# Tuning a minibinder against dihydroorotate dehydrogenase

The target is a Burkholderiales dihydroorotate dehydrogenase (quinone), or a portion of it. Its site consists of largely hydrophobic strands flanked by helices and loops.

Target sequence: MGGLSGRPVFEASNRVVGQLRAALGAGYPIIGVGGVMSGADARAKRDAGADVVQIYTGLIYRGPALVSEAARALKG

Starting 91-residue minibinder: SAYAEAQAEFRRAWREMARRRGLPPPIFVEAGPPPGPEAPSGYVGLSKDSPYSEEDVREAQAAFLRAEFEARGIPVSEAEIERRARDDVDV

In silico complex, binder last:
């Protein structure tokens, strides 16, 4: 379980994204990288303020299903 | 490593695209350690409110893949890189 050891880092990164969005305003490009394990994770990072979310399929072994789930969550 | 080289090119591409659009340099926020060398592929999702387009995402992903294959010594055509980049973004 790499995912369990990574949850505090994922959540901390979302707080950083939120702080940056608050400081920089609506138009500043912020790109979130990694840690996404579900559509809910992708939505949380977008809701925190990220414009683009880069997902690594190799970290979580959920592959194309995760990508489809994340894409739907980001569009919703 | 191949991932590190690929990620450097991915980020360079984003910085250049931001410059062309008159946007400030993007800030990258990482959520964990990079993946191991045995899991090189990635996917890129785009928020519907993003100032970037799907084409921008494909361009950045192509830069990632090109650098990754080069670092691994795997010969690959530009057409194949473009095909893979589309698959990574359009899923």
């Amino acid at each position: 379980m790499g995912g369990l050891s990574g949850r505090p880092v994922f959540e901390a990164s979302n707080r950083v994204v939120g702080q940056l969005r608050a400081a920089l305003g609506a138009g500043y490009p912020i790109i979130g990288v990694g840690g996404v394990m579900s559509g809910a994770d992708a939505r949380a990072k977008r809701d925190a303020g990220a414009d683009v979310v880069q997902i690594y399929t190799g970290l979580i072994y959920r592959g194309p299903a995760l990508v489809s789930e994340a894409a739907r969550a980001l569009k919703g | 490593s191949a991932y590190a080289e690929a990620q450097a090119e991915f980020r360079r591409a984003w910085r250049e695209m931001a410059r062309r659009r008159g946007l400030p340099p993007p800030i990258f926020v990482e959520a964990g350690p990079p993946p191991g060398p045995e899991a090189p592929s990635g996917y890129v999702g785009l928020s519907k409110d993003s100032p970037y387009s799907e084409e921008d995402v494909r361009e950045a992903q192509a830069a990632f893949l090109r650098a990754e294959f080069e670092a691994r010594g795997i010969p690959v055509s530009e057409a194949e890189i473009e095909r893979r980049a589309r698959d990574d973004v359009d899923v």

All structures and outcomes here are computed, and none has been confirmed experimentally. Each step mutates the current lead, initially the starting design. Residues belong to the binder unless labelled as the target's.

## Step 1: Q7I, F28Y, E30A

Q7, in the first helix, hydrogen-bonds to target Q54. On the first strand, F28 rests against target I31 and V33, and E30 against target V33.

Predicted engagement of the target by this variant wanes sharply. No reliable bound arrangement emerges, so there are no new contacts to show which mutation is responsible.

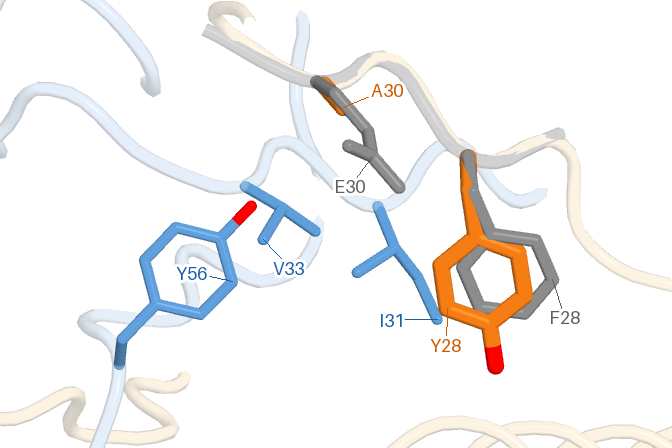
F28Y and E30A near target I31, V33 and Y56, with old side chains gray, new ones orange and target residues blue. Only one of the repeated predictions is pictured each time, with dashes for its possible hydrogen bonds; some don't hold up in repeat predictions, and the text doesn't count them.

## Step 2: P24F, V29A, S41A

Loop residue P24 touches target Y28 and P29, strand residue V29 sits against target S13, V16 and V17, and loop residue S41 grazes target Y56 to G58.

In this variant, the modelled interaction is weakened. F24 keeps proline's partners, but A29 reaches only V17 on the target helix, and the hydrogen bonds from A31 to target V33 and Q7 to target Q54 disappear. Shrinking V29 is a plausible cause, though it is not isolated.

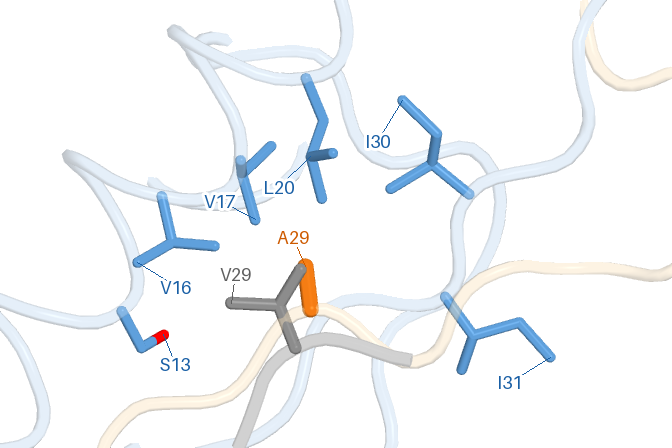
V29A beside target S13, V16 and V17.

## Step 3: A31P, Y43H

A31, just past the first strand, touches target F10 and pairs with the backbone of target V33. Y43, on the second strand, pairs with target I55 and contacts target V67.

Per the model, these mutations probably lower affinity greatly. P31 lies against target V33, G34 and G35, and H43 against target I55, but both backbone pairings vanish. Proline lacks an amide hydrogen, which may explain the break at 31.

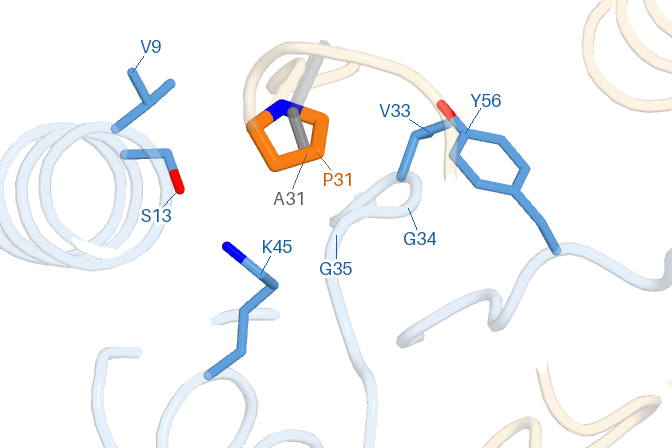
A31P near target V33, G34 and G35.

## Step 4: P26S, E30L

P26, in the loop entering the first strand, nestles against target P29 and I31, while E30 contacts target V33.

Computed engagement falls steeply, and the binder cannot be placed with confidence. Serine may loosen the loop, or the glutamate may matter, but there are no contacts to settle it.

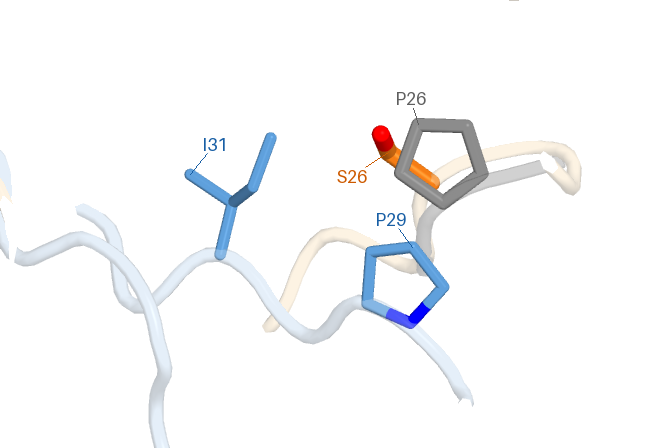
P26S beside target P29 and I31.

## Step 5: Y43H, S47T

Y43 pairs with target I55 and touches target V67. Loop residue S47 leans on target R46 and pairs with the backbone of target D51.

In this variant, the predicted interaction is strengthened, and it becomes the current lead. H43 retains tyrosine's contacts and also packs against target I55, so histidine need not break the pairing lost in step 3. T47 adds packing against target D51 and hydrogen bonds to the target backbone at A50 and D51. Its branched side chain may steady the hydroxyl, although either mutation could supply the gain.

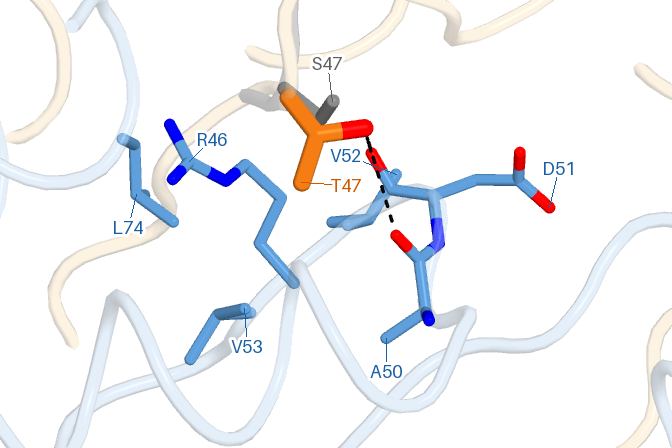
S47T near target R46, A50 and D51.

## Step 6: P24R, I27F

P24 touches target Y28 and P29, and I27, on the first strand, sits against target L20 and Y28.

Per the model, the pair probably lowers affinity. R24 loses target P29, and S41 loses a hydrogen bond to target T57. F27 keeps isoleucine's contacts and reaches target L24, but the extra hydrophobic contact apparently brings no net benefit.

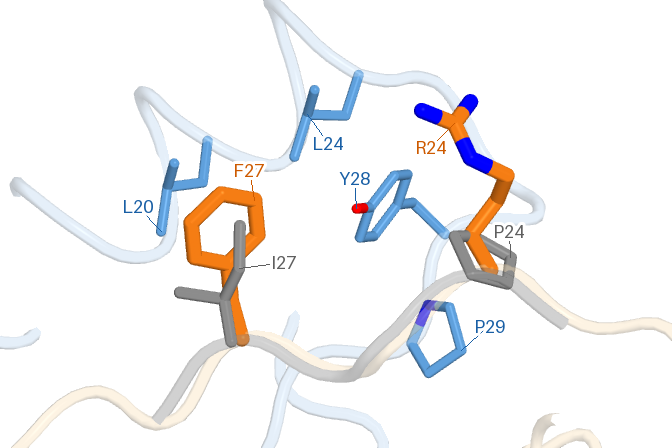
I27F and P24R near target L20, L24, Y28 and P29.

## Step 7: I27L, F28Y

These strand neighbours serve different patches: I27 contacts target L20 and Y28, and F28 contacts target I31 and V33.

Predicted engagement wanes. Both replacements keep the same partners, so the contacts do not explain the drop. Tyrosine's hydroxyl could be unwelcome beside these nonpolar residues.

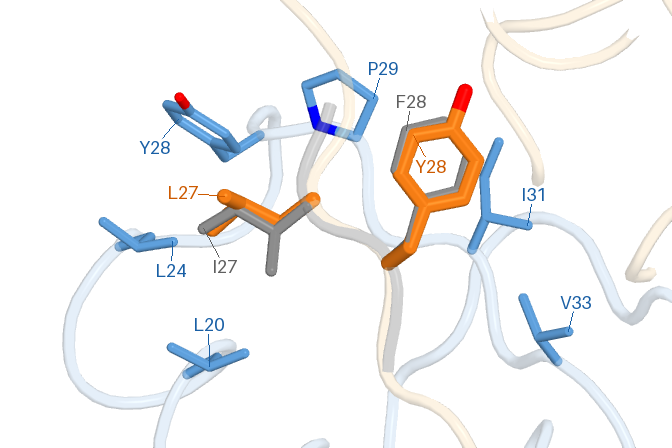
I27L and F28Y near target L20, Y28, I31 and V33.

## Step 8: Q7H, R11I, P51K

In the first helix, Q7 hydrogen-bonds to target Q54 and R11 brushes target V33. Loop residue P51 rests on target D51.

The modelled interaction is weakened. H7 trades the hydrogen bond for contact with target V33, which F28 loses. I11 has no lasting partner, and K51 moves to target G27. The lost polar bond and disturbed packing may both contribute.

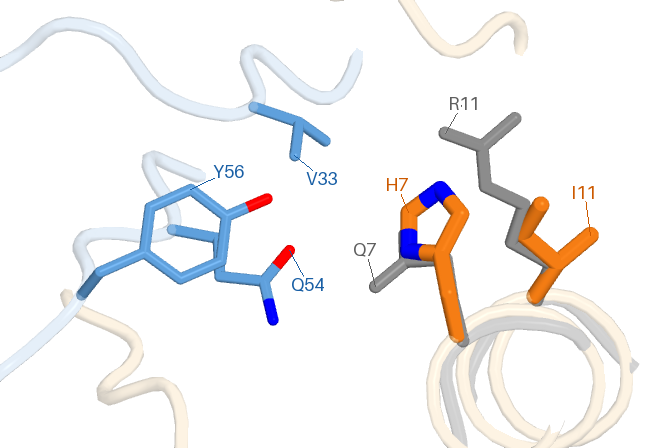
Q7H and R11I near target V33, Q54 and Y56.

## Step 9: W14L, L46M

W14, in the first helix, covers target I31 and V52. L46, on the second strand, only skims target D51, V52 and L74.

Per the model, these mutations probably reduce affinity. L14 keeps only target I31, and M46 stays peripheral. The binder shifts, separating P26 from target I31 and H43 from target V67, and this repositioning may account for the loss.

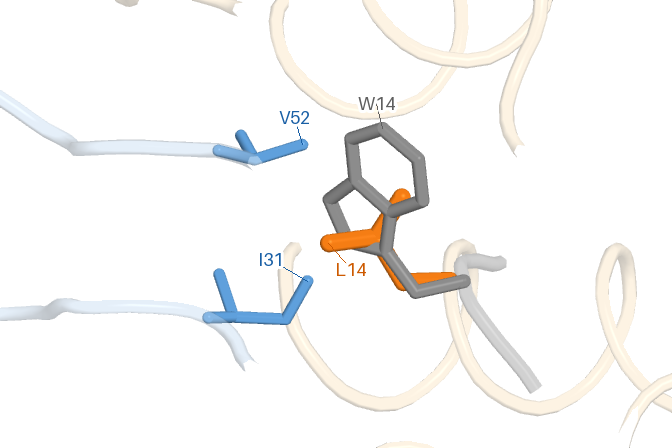
W14L beside target I31 and V52.

## Step 10: W14M, G42T, G45L

W14 covers target I31 and V52. On the second strand, G42 grazes target I55, and G45 pairs with the backbone of target V53.

Predicted engagement intensifies greatly, and these mutations join Y43H and S47T in the current lead. L45 keeps the pairing and adds packing against target I55, A70, A71 and L74. T42 meets target Y56, while M14 retains only target I31. Leucine plausibly fills a hydrophobic space that glycine leaves empty, and both glycine replacements should favor a strand, but no mutation is tested alone.

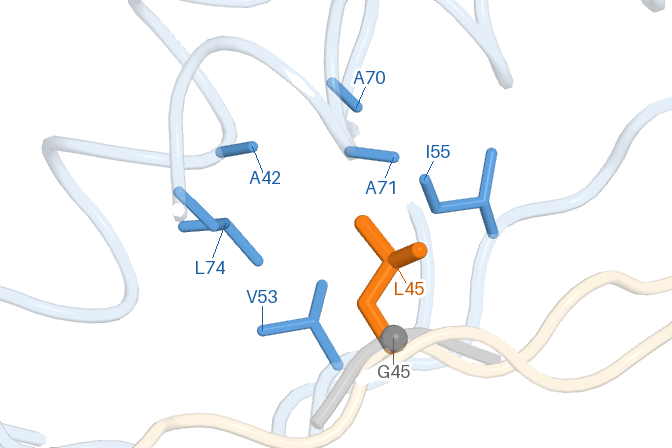
G45L among target V53, I55, A70, A71 and L74.

## Step 11: T42S, T47V

T42 touches target Y56. T47 packs against target R46 and D51, with its hydroxyl bonded to the latter's backbone.

In this variant, the computed interaction is essentially preserved, and the current lead stays. Both replacements keep their packing, and V47 keeps the backbone pairing. The hydroxyl at 47 therefore looks dispensable, although a new contact between V57 and target V52 may compensate.

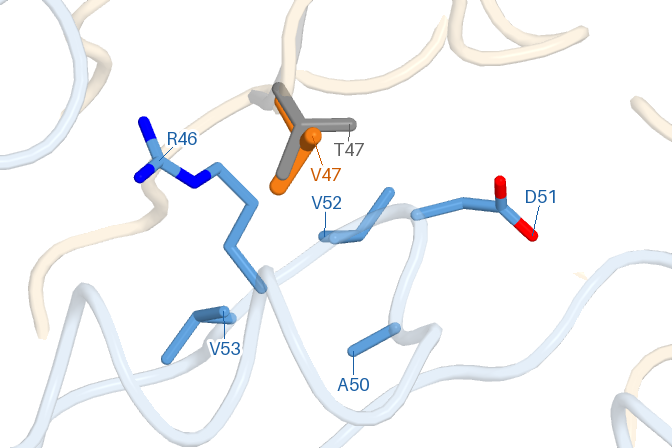
T47V near target R46, A50 and D51.

## Step 12: I27L, L46V, F64M

I27 contacts target L20 and Y28. L46 skims target D51 and V52, and F64, in the second helix, brushes target Q54.

Per the model, these mutations probably leave affinity about the same, and they are not kept. L27 reproduces isoleucine's contacts, while V46 and M64 remain marginal. This tolerance of leucine points to F28Y as the likelier problem in step 7, albeit in a different background.

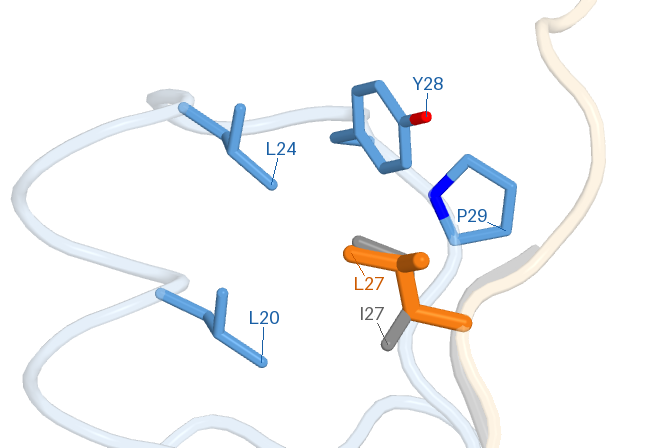
I27L beside target L20, L24 and Y28.

## Step 13: P24G, V29A

P24 rests on target Y28 and P29, and V29 on target S13, V16 and V17.

Modelled engagement wanes. G24 hardly reaches its partners, and P26 loses target I31. A29 keeps its backbone pairing but no longer packs against the target helix. As in step 2, pairing alone seems unable to replace side-chain packing.

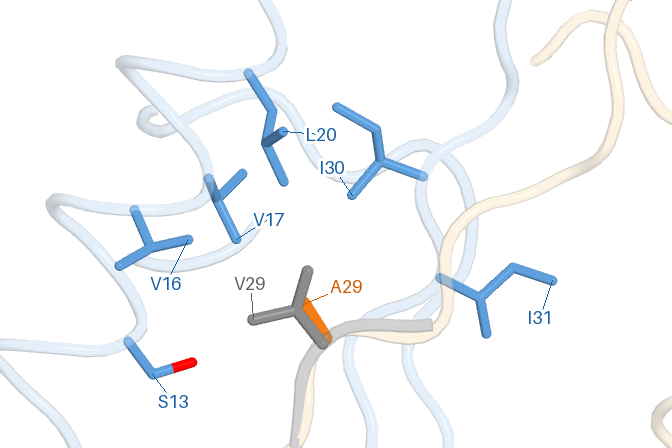
V29A near target S13, V16, V17 and L20.

## Step 14: E30P, F64I

E30 lies against target V33, and F64 is only just in contact with target Q54.

The predicted interaction is weakened. P30 exchanges that packing for a backbone hydrogen bond to target S13, while I64 stays marginal. V29 loses target S13 and L45 loses target I55, suggesting that proline distorts the strand and alters the wider fit.

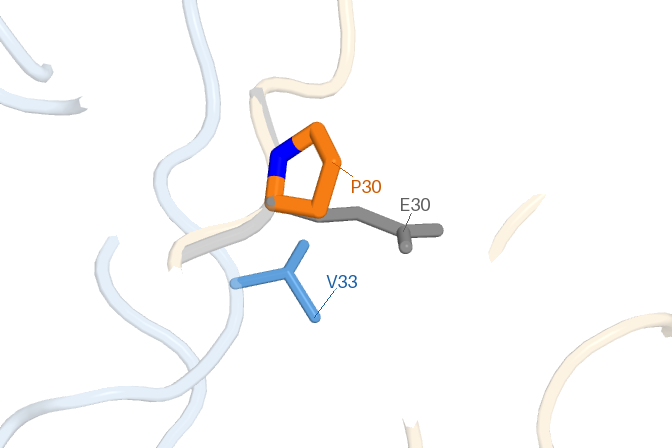
E30P beside target V33.

## Step 15: P24F, A31P, P51V

All three sit in loops. P24 touches target Y28 and P29, A31 touches target F10 and pairs with target V33, and P51 contacts target P29 and D51.

Per the model, this combination probably cuts affinity severely. F24 loses target P29, while V51 adds target G27 and a hydrogen bond to target D51. P31 moves to target V9 and G34 and forfeits its backbone pairing, as in step 3, making it the main suspect.

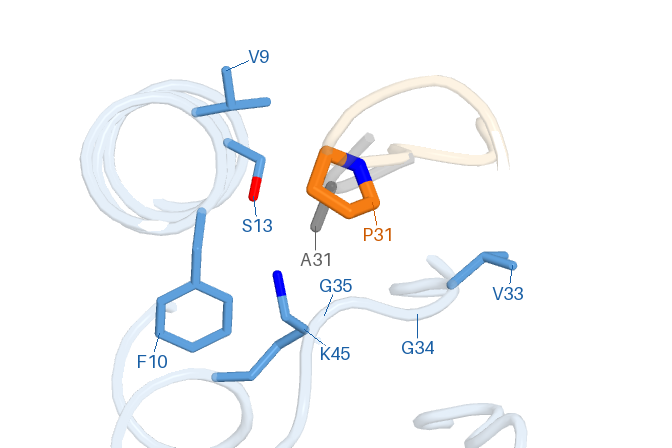
A31P near target V9, F10, V33 and G34.

## Step 16: F28Y, L46Y, K48F

F28 covers target I31 and V33, L46 skims target D51 and V52, and loop residue K48 has no consistent partner.

Predicted engagement declines. Y28 loses target V33, neither Y46 nor F48 gains a firm contact, and T47 loses its side-chain contacts with target D51. The new aromatics may disturb existing packing while adding little.

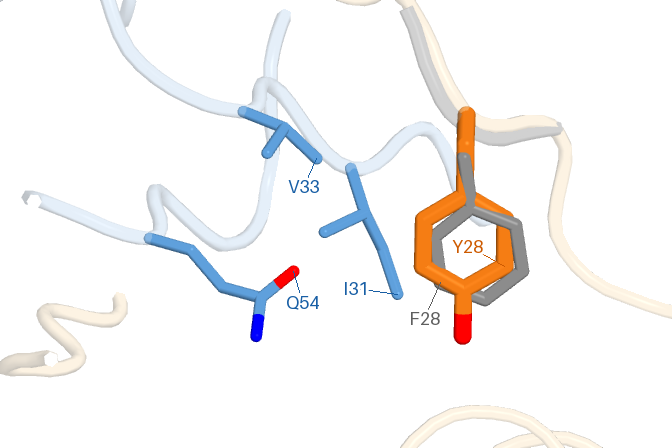
F28Y near target I31, V33 and Q54.

## The resulting design and what the target wants

The best design comes from step 10 and carries W14M, G42T, Y43H, G45L and S47T. It is predicted to bind far better than the start, with a confidently modelled interface.

Final sequence: SAYAEAQAEFRRAMREMARRRGLPPPIFVEAGPPPGPEAPSTHVLLTKDSPYSEEDVREAQAAFLRAEFEARGIPVSEAEIERRARDDVDV

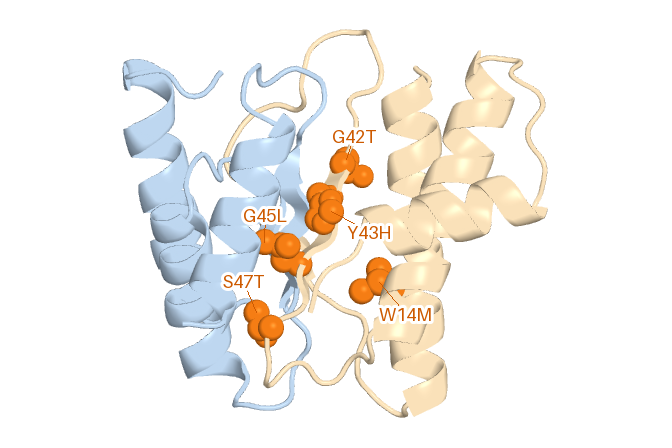
The final complex, with the target pale blue, the binder pale orange and side chains that differ from the start as orange spheres.

The predictions favor backbone pairing backed by hydrophobic packing. Binder positions 27, 29 and 31 pair with target P29, I31 and V33, and positions 43, 45 and 47 with target I55, V53 and D51.

Along the first stretch, they favor isoleucine or leucine at 27, phenylalanine at 28, valine at 29, glutamate at 30 and alanine at 31. Along the second, they favor threonine or serine at 42, histidine at 43, leucine at 45 and a small branched residue at 47, together with methionine at 14 in the helix.

Because mutations come in groups, these individual preferences are inferences. With that caveat, the predictions favor keeping the Q7 hydrogen bond and the prolines at 24, 26 and 51, and avoiding tyrosine at 28, alanine at 29, and proline at 30 or especially 31.